# Pairing a Minibinder with a Strand of a Xanthomonadales Host Attachment Protein

An exposed β-strand poses a problem of alignment. Its free amide and carbonyl groups can already hydrogen-bond to water, so a partner must replace those bonds in register while fitting its side chains against the surrounding surface. Here the strand belonged to a host attachment protein from Xanthomonadales, and the partner was a 72-residue minibinder.

Target sequence: MTRSWILAANGTRARLFAEDGSDLPVEVACFTNPDGHAPGRGMHADRLPRSQESANSARHAIEPHMNDRDKSQQAFARLLCDALDAGLQARHFDELVLLAPPRFLGLLHARLGKALKRQLSCEIGHDLTALGPGQLGERLAARRRMSSAPAHRNP

Starting binder sequence: PRFLEAIVDEKDRLLAILDRDPNGPLPFPPPSHLKDFKVEGDRAVLTLEDGTRFRFRRGKDPNTFVLEEVEQ

In silico complex, binder last:
């Protein structure tokens, strides 16, 4: 029986499922990125009051920049990869599945270590964080069926 | 026993919900059903969209909360 961990993620949240052979995936963790909803540009940071209370308020109002959103999502991807690595070191899975929109999938790949990359068996470049376990299982079965089709790579 | 843990950042904002006993009797709350997470001192309440509430107590690690009870 192959044990799989399935991470469905985007820049603001993630859900981690364990799949053991023919059983439906079971959610074992979820993650949130509180900075992933940072406001866009438009704040007039040069007009903030200079009191100590205003400085604290200013950090809450202006810290979310376009660059800070990108940094926030990179940090979130690193946190997720660290959690996956901890599970791999604890021998909780044999195969890794990643489900994320293409940009966030790229951020995950930038942080995946060699051990995790060796276990990566399947990816879907879509945000599937809203699917229930049955829908998730069906999407993975369809994707795996397409991967098992001969790609005509002479094996 | 049921051992859900809520992990927070230094501002007590929710970072993760971990199922420390996957054989426990409580279903894991999916993120799409989370409505609210509020911290007050050493207590936290996670509310689902169906009104179910998970009540946590802060552990010895200040960024970890441990589940005490589930209330519908």
């Amino acid at each position: 029986m192959t044990r799989s961990w399935i991470l469905a993620a985007n820049g603001t949240r993630a859900r981690l499922f364990a799949e053991d052979g023919s059983d439906l995936p079971v959610e074992v963790a979820c993650f949130t990125n509180p900075d992933g909803h940072a406001p866009g540009r438009g704040m007039h940071a040069d007009r903030l009051p200079r009191s100590q209370e205003s400085a604290n308020s200013a950090r809450h109002a202006i810290e979310p920049h376009m660059n800070d959103r990108d940094k926030s999502q990179q940090a979130f991807a690193r946190l997720l990869c660290d959690a996956l690595d901890a599970g791999l070191q604890a021998r909780h899975f044999d195969e890794l599945v990643l489900l994320a929109p293409p940009r966030f999938l790229g951020l995950l790949h930038a942080r995946l270590g060699k051990a995790l990359k060796r276990q990566l068996s399947c990816e879907i470049g879509h945000d599937l964080t809203a699917l229930g376990p049955g829908q998730l299982g069906e999407r993975l079965a369809a994707r795996r069926r397409m991967s098992s089709a001969p790609a005509h790579r002479n094996p | 026993p049921r051992f859900l843990e809520a992990i927070v950042d230094e501002k007590d904002r929710l970072l993760a919900i971990l199922d420390r006993d996957p054989n426990g009797p409580l279903p894991f709350p999916p993120p799409s059903h989370l409505k609210d997470f509020k911290v007050e001192g050493d207590r936290a309440v996670l509310t689902l969209e169906d009104g179910t509430r998970f009540r946590f107590r802060r552990g010895k690690d200040p960024n970890t909360f441990v589940l005490e009870e589930v209330e519908q």

All structures and binding outcomes described here were predicted, not measured. In the starting model, binder Leu15, Ile17 and Asp19 paired their backbones with target Thr32, Cys30 and Val28, respectively, and flanking loops added further contacts. A script chose the substitutions, building each candidate from the best design so far, called the current lead.

## 1. L14G/S32M

The model indicated that L14G/S32M greatly weakened the interface. Binder Leu14 had hydrogen-bonded through its backbone to target Thr32, while binder Ser32 had only grazed target Arg13 and Arg15. The candidate could not be placed reliably. Glycine may have loosened the approach to the pairing strand, but its effect was inseparable from that of methionine.

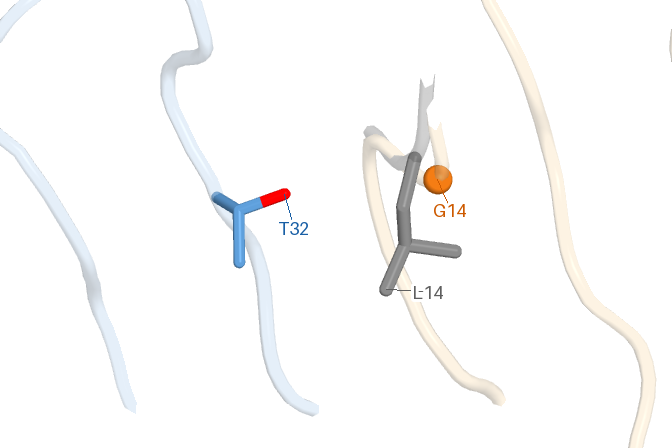
L14G is overlaid on the earlier pose beside target Thr32, with the old side chain in gray, the new residue in orange and the target's residues in blue. Only one of the repeated predictions is pictured each time, with dashes for its possible hydrogen bonds; some don't hold up in repeat predictions, and the text doesn't count them.

## 2. I17Q

According to the prediction, the I17Q variant bound far worse than the current lead. Binder Ile17 had both paired with and packed against target Cys30, whereas glutamine left no dependable pose. A polar amide probably suited this nonpolar contact poorly, and it lacked the β-branching that favors strands.

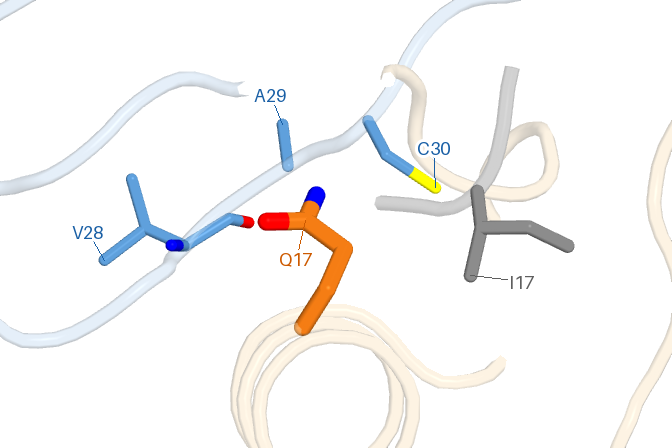
I17Q is overlaid on the earlier pose near target Val28, Ala29 and Cys30.

## 3. F28K

The binder was changed by F28K, and predicted binding was impaired. Binder Phe28 had lain across target Glu27 through Cys30; with lysine, the binder's placement became uncertain. Despite the nearby glutamate, this largely nonpolar stretch apparently disfavored the charged side chain.

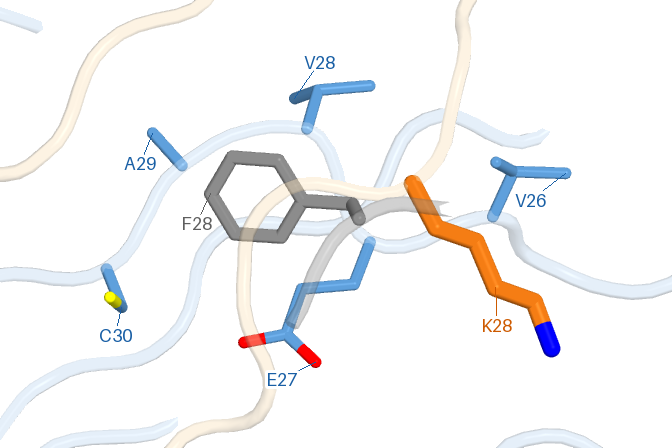
F28K is shown with target Val26 through Cys30.

## 4. R13W/P30D

Next came R13W/P30D, which sharply worsened modelled binding. Binder Arg13 had rested on target Pro34 and formed a salt bridge with Asp35, while binder Pro30 had brushed target Arg15 and Glu27. No credible complex emerged. Losing the salt bridge or bringing an aspartate near Glu27 could each have contributed.

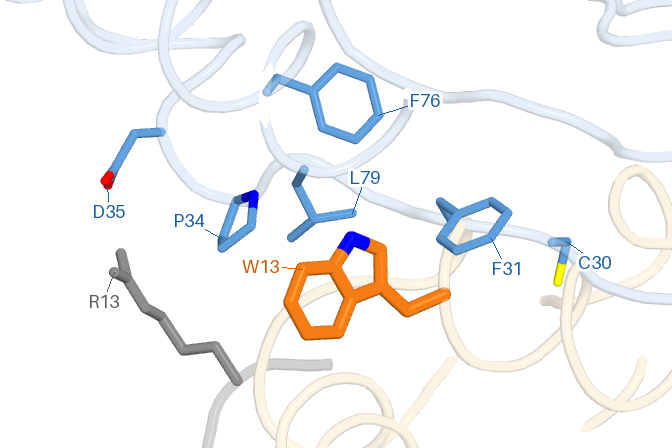
R13W is overlaid on the earlier pose near target Phe31, Pro34, Asp35, Phe76 and Leu79.

## 5. K11T/I17L

In the model, K11T/I17L weakened the interface severely. Binder Lys11 had made no persistent contact, so suspicion for the unresolved pose fell on the replacement of Ile17 against target Cys30. Leucine, like glutamine, lacks β-branching, suggesting that shape mattered here, although K11T could not be excluded.

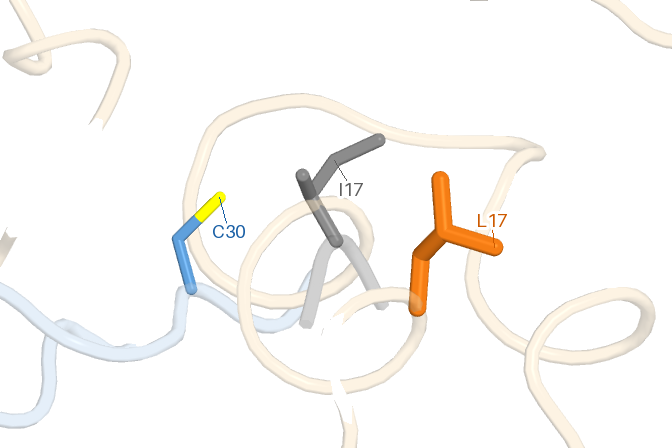
I17L is overlaid on the earlier pose beside target Cys30.

## 6. F28L

The F28L variant was predicted to bind about as well as the current lead and was not adopted. Leucine gave up phenylalanine's contacts with target Glu27 through Cys30, and binder Pro31 lost its backbone hydrogen bond to target Arg13, while binder Leu15 gained packing against target Leu79. The ring thus seemed dispensable, implying that lysine's penalty owed more to its charge.

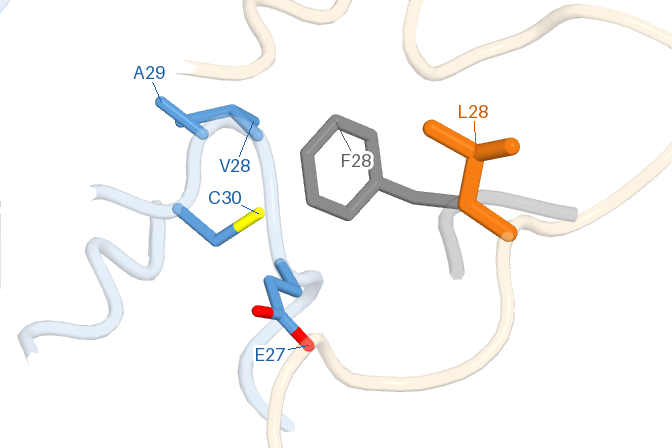
F28L is shown with target Glu27 through Cys30.

## 7. R13A/L14F

Introducing R13A/L14F brought a large loss of computed binding. Alanine could not preserve binder Arg13's salt bridge to target Asp35, and phenylalanine added bulk beside target Thr32. Either might explain why no well-defined pose remained.

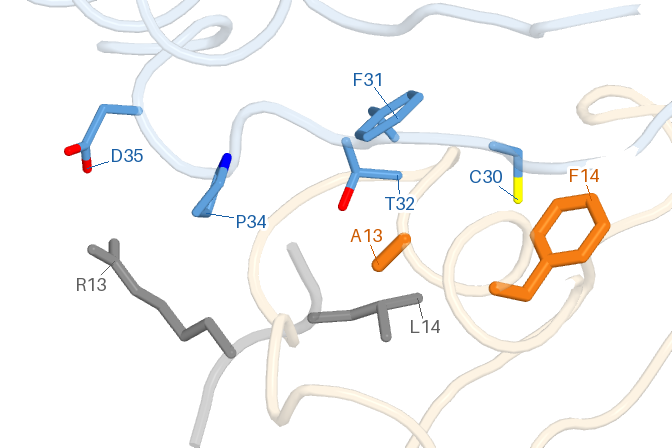
R13A/L14F is overlaid on the earlier pose near target Thr32, Pro34 and Asp35.

## 8. A16F

The next substitution was A16F, which made predicted binding much worse. Binder Ala16 had packed against target Phe31, between two paired positions. The candidate had no trustworthy placement, plausibly because a ring in place of a methyl group forced the strands apart.

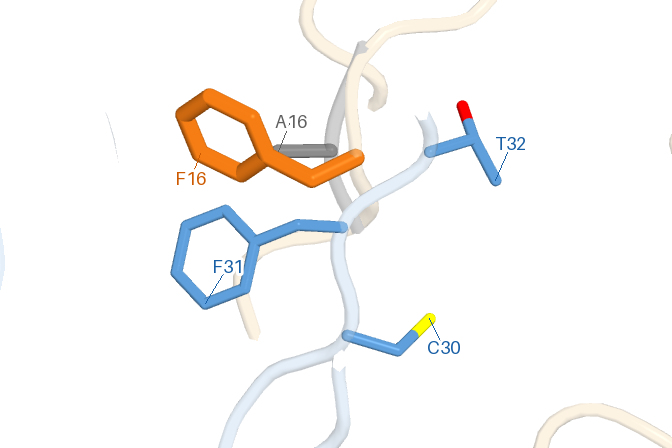
A16F is overlaid on the earlier pose near target Cys30, Phe31 and Thr32.

## 9. L14S/S32Q

The model found that L14S/S32Q greatly weakened the interface. The docking became uncertain, although serine could in principle have kept binder Leu14's backbone bond to target Thr32, and binder Ser32 had scarcely met the target. The contacts did not explain so large a loss.

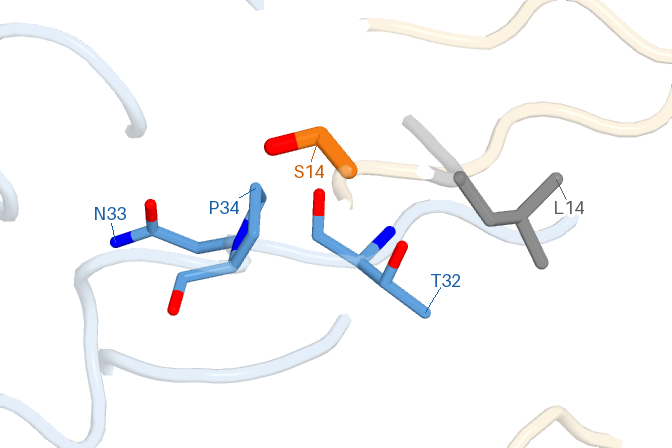
L14S is overlaid on the earlier pose near target Thr32, Asn33 and Pro34.

## 10. P22Y/G24H

According to the prediction, P22Y/G24H bound better than the current lead, and both substitutions were carried forward. Neither original residue had touched the target consistently. Binder Tyr22 now hydrogen-bonded to target Trp5 and packed against Val28, while binder His24 grazed target Glu27. The pose shifted, and binder Pro31 lost its hydrogen bond to target Arg13. Tyrosine's combination of ring and hydroxyl offered a plausible explanation, but this candidate did not isolate it.

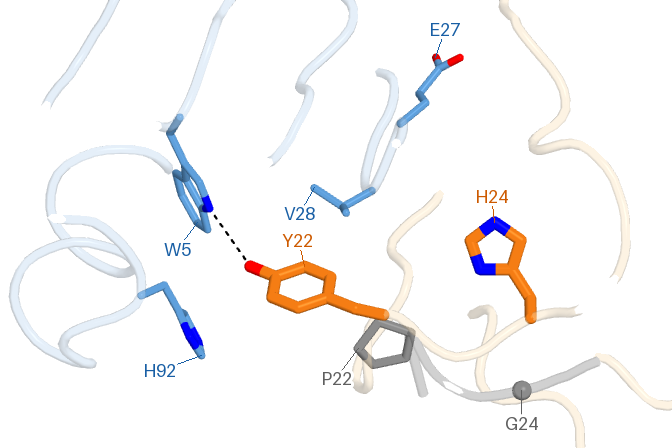
P22Y/G24H is shown with target Trp5, Glu27, Val28 and His92.

## 11. R13Q/A16Y

The new lead was changed by R13Q/A16Y, and modelled binding fell steeply. Glutamine removed the charge that had paired with target Asp35, and tyrosine put another large ring beside target Phe31. Both were credible reasons for the absence of a reliable pose.

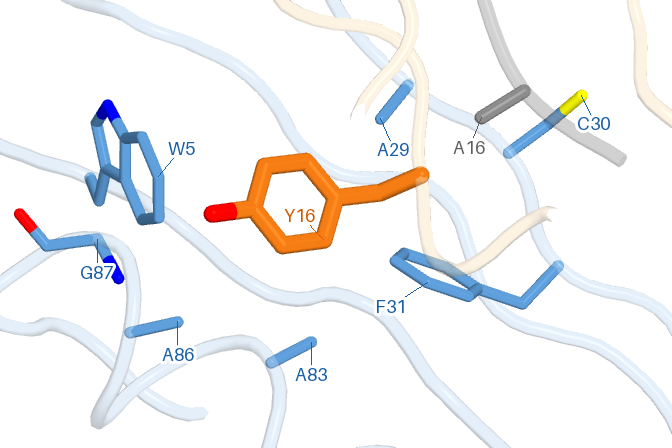
A16Y is shown with target residues including Trp5, Phe31 and Ala83.

## 12. A16Q

Then came A16Q, which left predicted binding far worse. Even a flexible side chain in place of binder Ala16 against target Phe31 yielded no convincing complex. Together with the aromatic replacements, this suggested a limit on size.

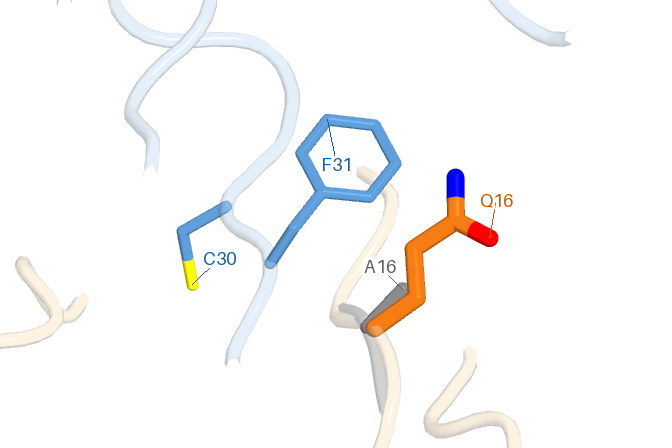
A16Q is overlaid on the earlier pose beside target Cys30 and Phe31.

## 13. L18R/Y22M

The model indicated that L18R/Y22M strengthened the interface, making this candidate the current lead. Binder Leu18 had only skimmed target Val28 and Ala29, whereas Arg18 packed against Ala29, perhaps through its aliphatic stem. Binder Met22 lay against target Trp5 and Ala29, without tyrosine's hydrogen bond. As the pose shifted, binder Asp19 lost its pairing with target Val28, and binder Pro31 its packing against target Arg13. This comparison alone could not apportion the gain.

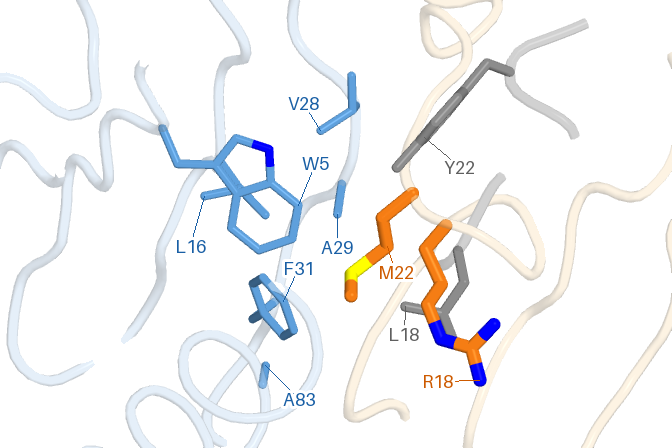
L18R/Y22M is shown near target Trp5, Val28 and Ala29, with the old binder overlaid on the new pose.

## 14. D9S

The D9S variant was predicted to bind worse than the current lead. Binder Asp9 had lightly touched target Pro34, and serine made no lasting contact. Binder Asp21 lost a backbone hydrogen bond to target His92, although binder Asp19 and Met22 both gained contact with target Val28. These mixed changes offered no clear explanation.

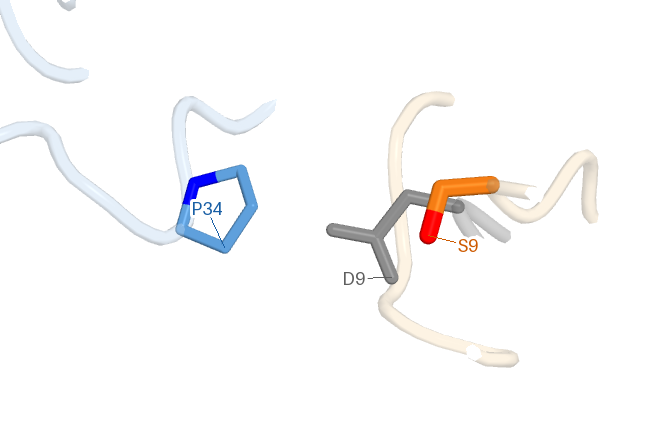
D9S is shown with target Pro34.

## 15. L14R/L34M

The binder was altered by L14R/L34M, and computed binding declined. Where binder Leu14 had bonded to target Thr32, Arg14 hydrogen-bonded to target Asn33 and the Ser72 backbone and packed against Asn33, Ala75 and Leu79. Binder Asp19 regained its pairing, and binder Met22 and Pro30 reached target His92 and Arg15, respectively.

However, binder Met34 only brushed target Cys30, against which Leu34 had packed. Binder Leu15 also lost its packing with target Pro34 and Leu79, and binder Asp21 its bond to target His92. The new contacts apparently did not repay these losses.

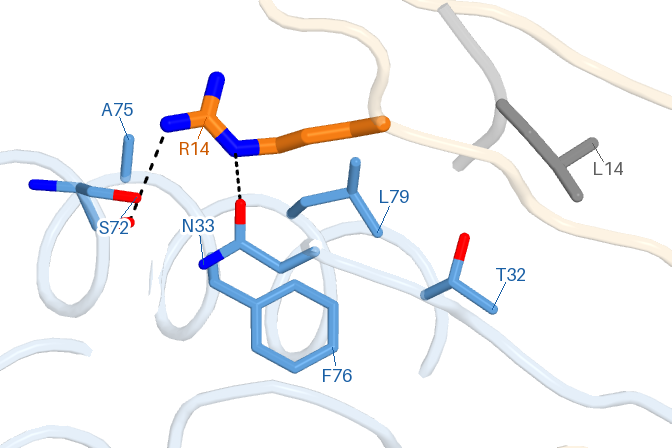
L14R is shown near target Asn33, Ser72, Ala75 and Leu79, with the old binder overlaid on the new pose.

## 16. L14N/L26H

Next came L14N/L26H, which drastically worsened predicted binding. Binder Leu26 had paired with the backbone of target Glu27 and covered Glu27 through Cys30. The more polar histidine may have disrupted that fit, but asparagine also replaced Leu14 beside target Thr32, and the pose was too uncertain to interpret.

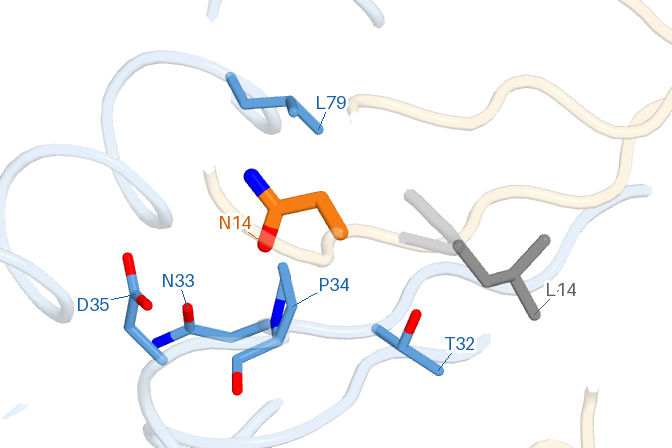
L14N is overlaid on the earlier pose near target Thr32 through Asp35 and Leu79.

## 17. M22Y

In the model, M22Y strengthened the interface, and it was retained. Binder Met22 had contacted target Trp5 and Ala29; tyrosine kept both and added Leu16, Val28 and His92. Its broad ring presumably filled this largely nonpolar patch more completely. Binder Asp19 again paired with target Val28, while binder Asp21 lost its bond to target His92 and binder Leu14 exchanged its hydrogen bond to target Thr32 for packing.

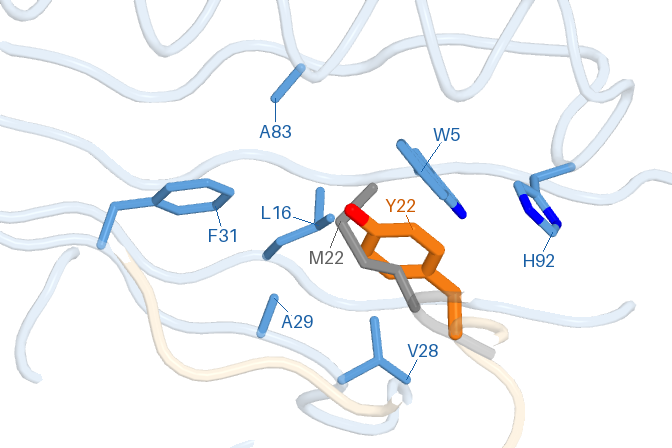
M22Y is shown with target Trp5, Leu16, Val28, Ala29 and His92.

## What the target asked of a binder

The best design was candidate 17, carrying L18R/P22Y/G24H. Its interface was modelled with confidence, and it was predicted to bind far better than the start. It differed from candidate 10 only by L18R, which supported a contribution from that substitution.

Final binder sequence: PRFLEAIVDEKDRLLAIRDRDYNHPLPFPPPSHLKDFKVEGDRAVLTLEDGTRFRFRRGKDPNTFVLEEVEQ

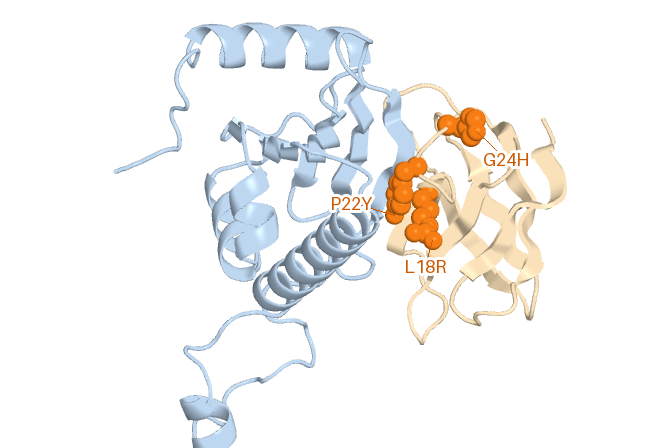
The final complex shows the target in pale blue and the binder in pale orange, with side chains that differ from the start as orange spheres.

The predictions favored a binder strand whose Leu15, Ile17 and Asp19 paired with target Thr32, Cys30 and Val28. Along it they preferred a small alanine at position 16, nonpolar, β-branched isoleucine at 17, and arginine over leucine at 18. In the following loop they favored tyrosine over methionine at 22, against the patch around target Trp5, and accepted either phenylalanine or leucine at 28. The contribution of binder His24 was never isolated.

They also supported keeping binder Arg13 opposite target Asp35 and the leucines at 14, 26 and 34, though that evidence came only from paired substitutions. The changes they most directly discouraged were bulk at 16, a polar side chain at 17, positive charge at 28 and, for unclear reasons, serine in place of Asp9.